The target is an isochorismatase-like domain-containing protein.

Target sequence: MAREALLVMEMLKDFVERGAPLEVPSARKILPKVKLRIEEARKKGIPVVYICDAHRAQDEEFKRWPAHAILGTKGAEVVEELKPQKTDFVVKKRRYSGFLGTDLDLLLKELKVEKLHLTGVLTNICVFFTAAEAAMRGYKVVVYRDSVAALSEKDHKFALDQLDQVLKIKVV

Starting binder: DDDFDDDEDLDEFLDELAEEMMDLFKDYEEENGDGDDSEDKIEQFREYFEEFKESMRSWLRQVRERRRRRRRQ

This is the structural model for those sequences.
């Protein structure tokens, strides 16, 4: 039987909390569903892997965007409602895809994971690029429409339709 | 007035990102696609990146407006 992992993407204070520099208001709406999926994964012994922006203060991204999710700051922490446990995994990234420049693929191979369940923000950015790259690397991918969020419903729906139609990724 | 760079830097970054993802997808389709729908899928994926770029511009505009309001207060 193929092993599975749950990815919890970018549920960080700098994206989720009211007034945050890159606030995504819809992220607060999915919190209960993401929390439930984390709890269910733990009960089933499914690894929970948090994918988190962790920028350096000098990252070129800040030429375009205000400072956010700088490693070692509160803004880079996962929100308290979803706080990682000791047995969970945390992968830090500096680009949009969770795979690019990270240990994610190595970790998943060590855990013998073949199927990924994606949750978090933003549907049309980190979720989309990570899902697309995962599928192109041969992982089976499931994206949960009620556990991902974007800035607009249009962006959310369009991203999900493209994952389904172009990449044949299961959207539930 | 603002602390942030001009939108031209954002456009260049987004164009480079889109080209990289399009190249990756084209290689994937060449190796794994059925052939019949590959050109249509490639065009759909390209359309995705055009909408993605517009979404990023819109988000950055919103972020800049929020920072401007905060400074005036």
């Amino acid at each position: 039987m193929a092993r599975e992992a749950l990815l919890v993407m970018e549920m960080l204070k700098d994206f989720v909390e009211r007034g945050a520099p890159l606030e995504v208001p819809s992220a607060r709406k999915i919190l209960p569903k993401v929390k439930l999926r984390i709890e269910e994964a733990r009960k089933k012994g499914i690894p929970v892997v948090y994918i988190c922006d962790a920028h350096r203060a000098q990252d070129e991204e800040f030429k375009r965007w205000p400072a956010h999710a700088i490693l070692g700051t509160k803004g880079a922490e996962v929100v308290e409602e979803l706080k990682p446990q000791k047995t969970d995994f945390v992968v830090k990234k500096r680009r949009y895809s969770g795979f690019l420049g990270t240990d994610l693929d190595l970790l998943l191979k060590e855990l013998k994971v073949e199927k990924l369940h994606l949750t978090g923000v933003l549907t049309n950015i980190c979720v989309f690029f990570t899902a697309a790259e995962a599928a192109m690397r041969g992982y089976k991918v499931v994206v949960y429409r009620d556990s991902v969020a974007a800035l607009s419903e249009k962006d959310h729906k369009f991203a999900l339709d493209q994952l389904d139609q172009v990449l044949k990724i299961k959207v539930v | 007035d603002d602390d942030f760079d001009d939108d031209e830097d954002l456009d260049e970054f987004l164009d480079e990102l889109a080209e990289e993802m399009m190249d990756l997808f084209k290689d994937y389709e060449e190796e794994n696609g059925d052939g019949d729908d590959s050109e249509d899928k490639i065009e759909q994926f390209r359309e995705y990146f055009e909408e993605f770029k517009e979404s990023m511009r819109s988000w950055l505009r919103q972020v800049r407006e929020r920072r401007r309001r905060r400074r005036r207060q």

All structures here were modeled, so every effect on binding is a prediction rather than a measurement.

## Mutant 1

V63F+R67K scored below the starting design and was dropped. In the binder's second helix, Phe63 kept valine's contact with target Leu22 but traded Pro66 for Pro21 and Glu23. Lys67 also let go of Pro66, so leaving that proline uncovered may have been costly.

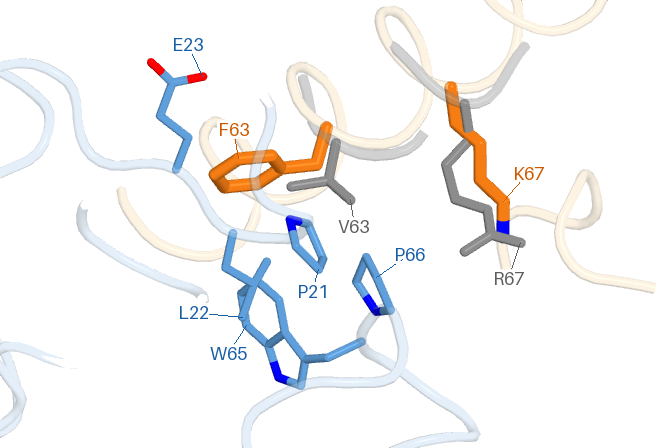
V63F+R67K near target Pro21, Leu22, Glu23, Trp65 and Pro66, with old side chains gray, new ones orange and target residues blue. Here and below, any dashes link polar atoms that lie close in one sampled model; the text goes by what most predictions agree on, which may be fewer bonds.

## Mutant 2

D6A+E20Y far outperformed the starting design in silico, and both swaps were carried forward. Neither original first-helix residue had a steady target contact. Ala6 only grazed target Arg64, but Tyr20 lay against target Leu100 and Glu133 and hydrogen-bonded to the latter. Replacing an acid near Glu133 with a ring that donates a hydrogen bond plausibly helped, though the swaps were not tested separately.

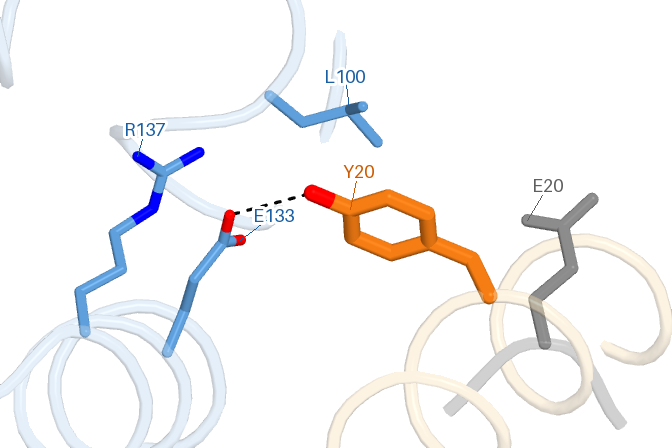
E20Y with target Leu100, Glu133 and Arg137.

## Mutant 3

S55K+L60Q scored level with the best design so far and was not kept. In the second helix, Lys55 replaced serine's hydrogen bond to target Asp155 with a salt bridge. Gln60 stayed against target Trp65 and exchanged leucine's nonpolar contact with Arg64 for a hydrogen bond to its backbone. These looked like even trades.

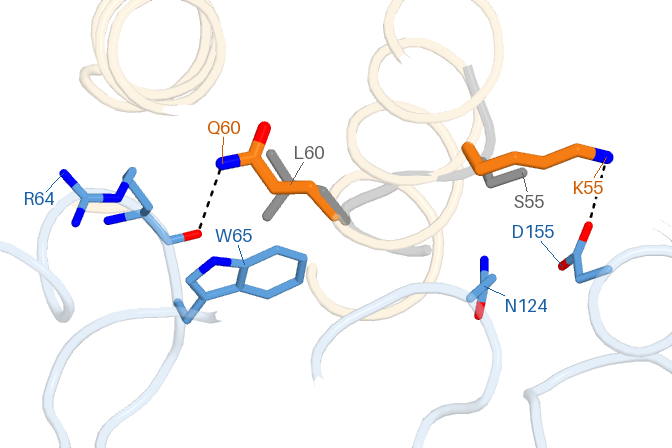
S55K+L60Q with target Arg64, Trp65, Asn124 and Asp155.

## Mutant 4

F13Y+Y20F was predicted to destabilize the complex relative to the best design so far. Binder Tyr13 retained target Arg64 and Tyr96 but lost Arg95. Binder Phe20, lacking a hydroxyl, kept target Leu100 but lost Glu133 entirely. The result was consistent with a useful hydrogen bond from Tyr20, although either swap could have contributed.

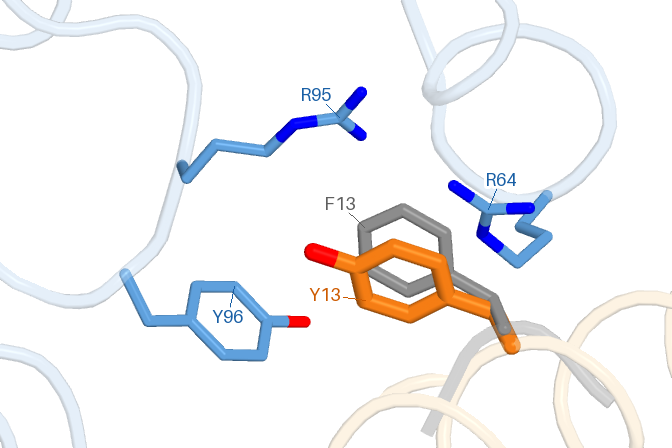
F13Y with target Arg64, Arg95 and Tyr96.

## Mutant 5

F4I+F52Y scored far below the best design so far. In a loop near the binder's N-terminus, Ile4 lost phenylalanine's contact with target Lys63. In the second helix, Tyr52 still met target Ile125 and Phe129 but no longer Tyr96. An added hydroxyl may fit poorly in this largely nonpolar patch.

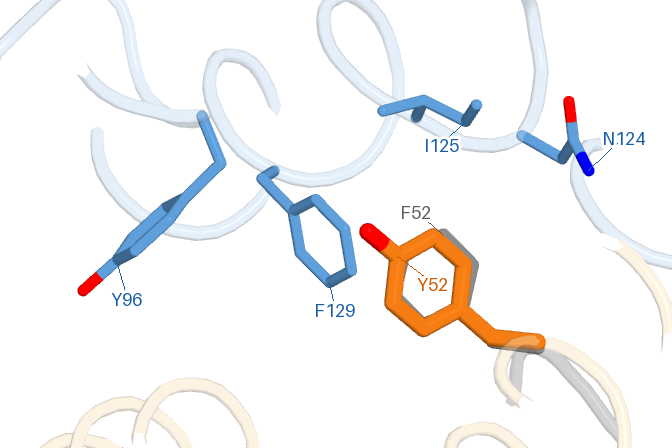
F52Y with target Tyr96, Asn124, Ile125 and Phe129.

## Mutant 6

In silico, Y28W+F52M underperformed the best design so far. Binder Trp28, in the first helix, touched only target Met136, as tyrosine had. Binder Met52 held target Phe129 but gave up Tyr96 and Ile125, suggesting that a flexible chain spanned this patch less well than a phenyl ring.

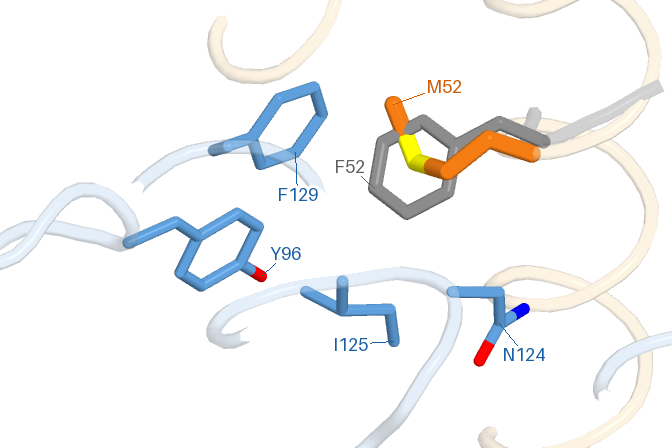
F52M with target Tyr96, Asn124, Ile125 and Phe129.

## Mutant 7

F13W+Y28A scored below the best design so far. The bulkier binder Trp13 kept target Arg64 and Arg95 but lost Tyr96. Binder Ala28 still reached target Met136, though with far less side chain to cover it. Binder Phe25 and Phe45 both lost target Val166, so the cost may have extended beyond the swapped positions.

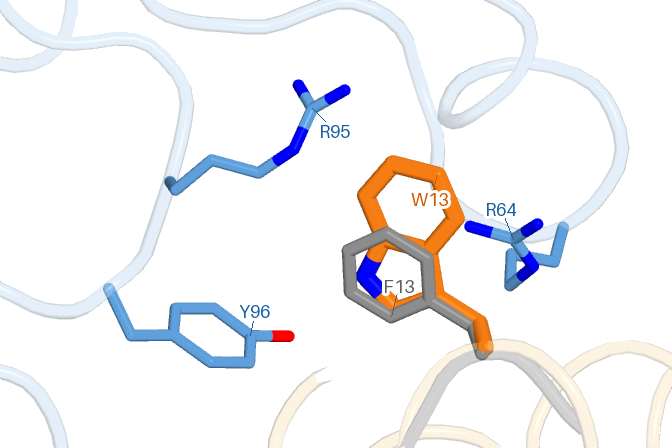
F13W with target Arg64, Arg95 and Tyr96.

## Mutant 8

Compared with the best design so far, Q44A+F45L was predicted to destabilize the complex. In the second helix, Ala44 preserved glutamine's contact with target Val166. Leu45, however, left target Phe128 and Val166 for Leu167. Losing the aromatic pairing with Phe128 was a plausible cause.

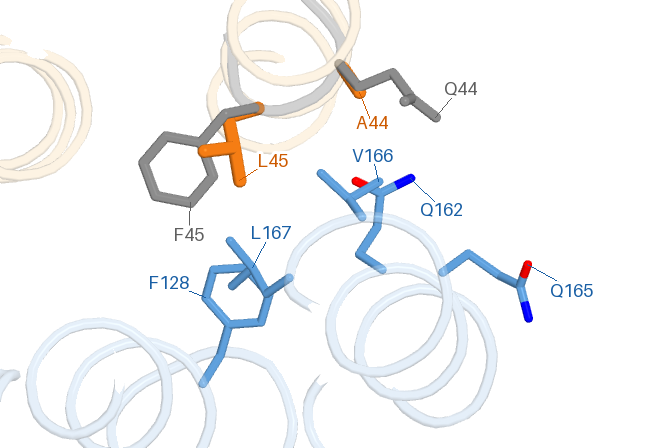
Q44A+F45L with target Phe128, Gln162, Gln165, Val166 and Leu167.

## Mutant 9

F45Y+Y48D fell far below the best design so far, and the binder could not be placed reliably. In its second helix, Tyr48 had nestled among target Phe128, Phe129, Phe158, Ala159 and Gln162 while hydrogen-bonding to the Asn124 backbone. A short, charged aspartate would be expected to suit that pocket badly. With the pose uncertain, the effect of binder Tyr45 near target Phe128 and Val166 remained unknown.

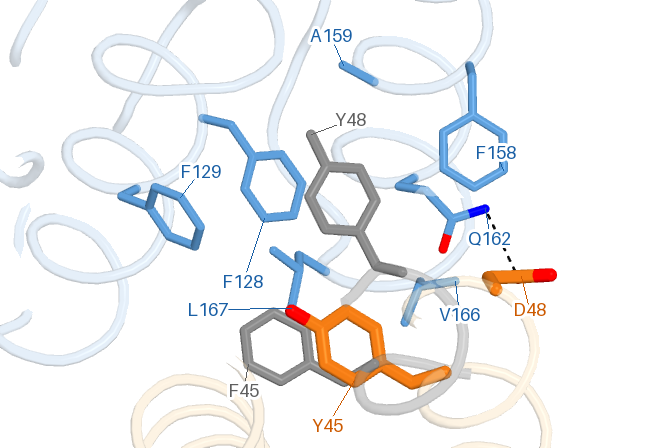
F45Y+Y48D with target Phe128, Phe129, Phe158, Ala159, Gln162, Val166 and Leu167.

## Mutant 10

F25Y+Y48L underperformed the best design so far by a wide margin in silico. Binder Leu48 reached only target Phe128 and Phe158 and could not hydrogen-bond to Asn124, suggesting that hydrophobicity alone was not enough here. In the first helix, Tyr25 kept target Met136 and Leu167 but lost Val166. Binder Phe45 also slipped off target Phe128 and Val166.

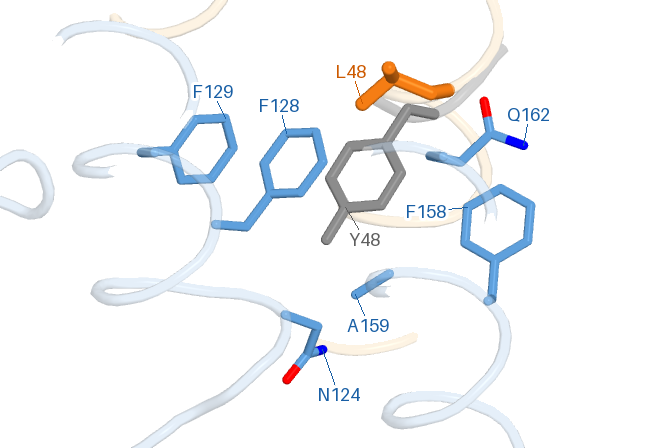
Y48L with target Asn124, Phe128, Phe129, Phe158, Ala159 and Gln162.

## Mutant 11

Y28H+L60F was predicted to destabilize the complex greatly against the best design so far. Binder His28 still touched target Met136, and binder Phe60 still touched target Arg64 and Trp65. Binder Tyr48 lost target Phe129, but the contacts did not explain so large a drop.

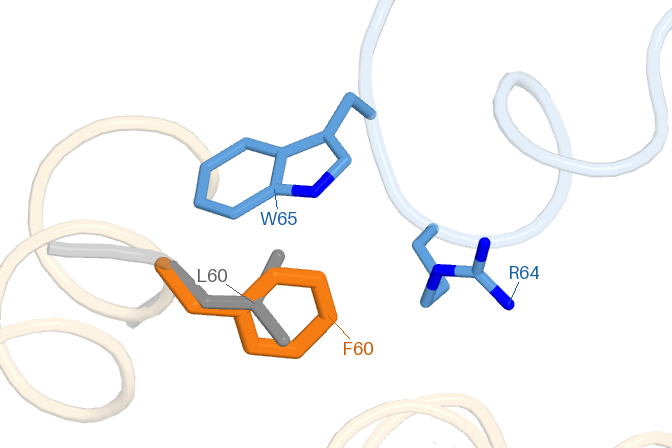
L60F with target Arg64 and Trp65.

## Mutant 12

Q44N+Y48R scored far below the best design so far, and its binding geometry was too uncertain to assign contacts. Binder Asn44 shortened a side chain that had touched target Val166. Arginine at binder position 48 would bring a charge into the phenylalanine-lined pocket, probably a poor substitute for tyrosine's ring and hydroxyl.

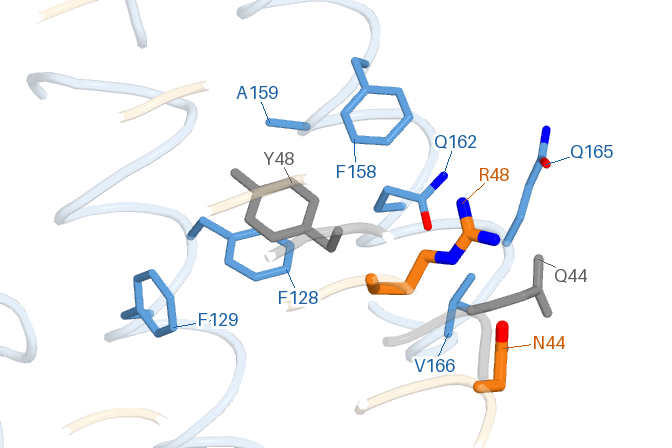
Q44N+Y48R with target Phe128, Phe129, Phe158, Ala159, Gln162, Gln165 and Val166.

## Mutant 13

L17F+E29M was predicted to stabilize the complex relative to the best design so far, and both swaps were carried forward. In the first helix, Phe17 kept leucine's contacts with target Tyr96 and Phe129 and extended to Ser97 and Leu100. Binder position 29 had no lasting target contact before or after. The larger ring probably filled its site better, though an indirect contribution from Met29 could not be excluded.

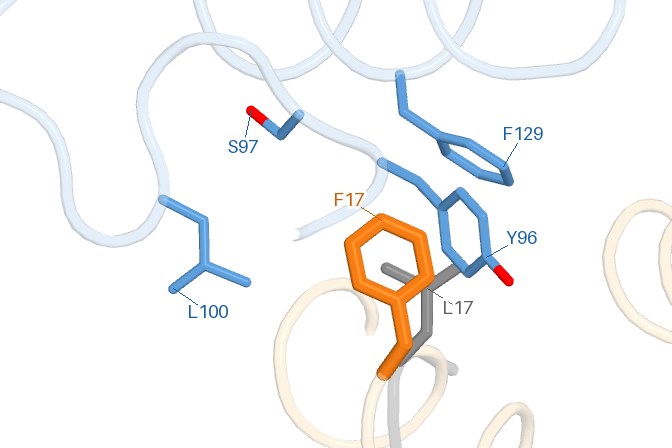
L17F with target Tyr96, Ser97, Leu100 and Phe129.

## Mutant 14

D9L+L60H roughly matched the best design so far in silico and was set aside. In the first helix, Leu9 gave up aspartate's salt bridge with target Arg64 and leaned on Lys63 and Arg64 instead. Binder His60 stayed against target Trp65 and hydrogen-bonded to the Arg64 backbone, as glutamine had. Gains and losses apparently balanced.

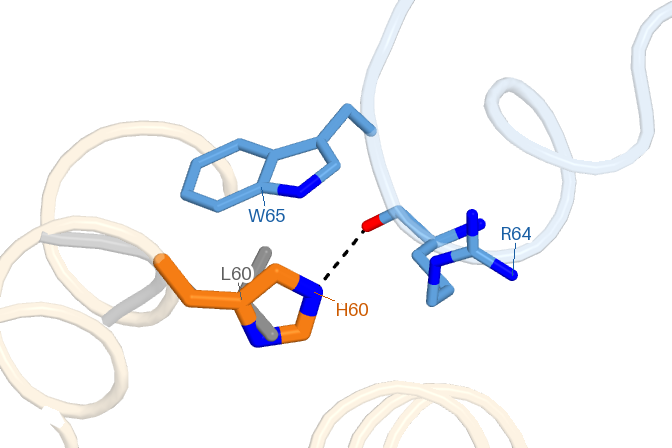
L60H with target Arg64 and Trp65.

## Mutant 15

Q44K+E51R scored about the same as the best design so far and was not adopted. Binder Lys44 retained target Val166, and binder Arg51, like glutamate before it, rested on target Phe158. Both contacts may rely mainly on the side chains' carbon stems. Arg51 also sat near the like-charged target Lys154, with no evident net penalty.

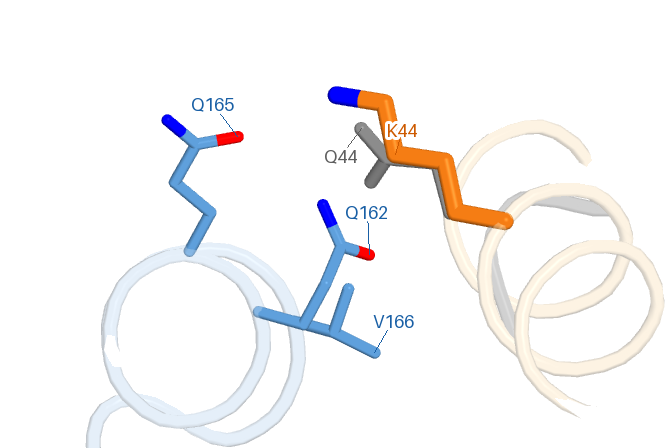
Q44K with target Gln162, Gln165 and Val166.

## Mutant 16

D9L+F13E was predicted to leave stability essentially unchanged from the best design so far, and was not kept. Binder Leu9 again traded its salt bridge for contact with target Lys63 and Arg64. Binder Glu13 lost target Arg95 and approached the like-charged Glu61, but formed a salt bridge with Arg64 and a hydrogen bond to Tyr96. These polar bonds may have compensated for the missing ring.

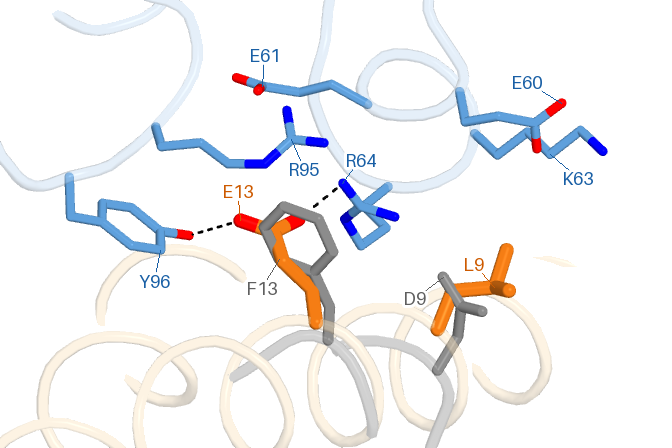
D9L+F13E with target Glu60, Glu61, Lys63, Arg64, Arg95 and Tyr96.

## The final design and the target's preferences

The best design overall was mutant 13, carrying D6A+E20Y+L17F+E29M. It scored far above the starting design, with a confidently modeled interface.

Final binder: DDDFDADEDLDEFLDEFAEYMMDLFKDYMEENGDGDDSEDKIEQFREYFEEFKESMRSWLRQVRERRRRRRRQ

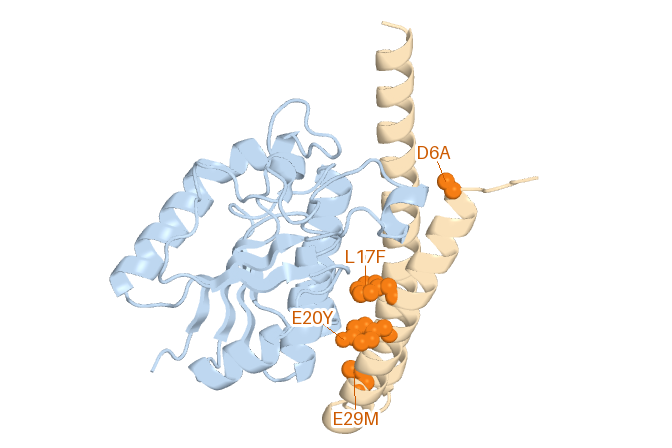
The final complex, with the target pale blue, the binder pale orange and side chains that differ from the start as orange spheres.

Because swaps came in pairs, single-position preferences remained inferences. The predictions favored an aromatic core on the binder's second helix: Tyr48 filling the pocket of target Phe128, Phe129 and Phe158 and bonding to the Asn124 backbone, Phe52 spanning target Tyr96, Ile125 and Phe129, and Phe45 against target Phe128 and Val166. Binder Met56 and Trp59, never varied, extended this nonpolar surface over target Trp65 and Ile125.

On the first helix, the predictions favored Phe17 reaching target Tyr96, Leu100 and Phe129, and Tyr20 offering its hydroxyl to target Glu133. They also favored retaining binder Phe25 and Tyr28 over target Met136, and binder Val63 and Arg67 by target Pro66.

Binder positions 9, 13, 44, 51, 55 and 60 accepted some changes of polarity or charge without a predicted gain. The computed results argued most strongly against replacing binder Tyr48 with a charged or aliphatic residue. They also disfavored mutants that added a hydroxyl to binder Phe13, Phe25, Phe45 or Phe52, or placed a bulkier aromatic ring at binder positions 13, 28, 60 or 63.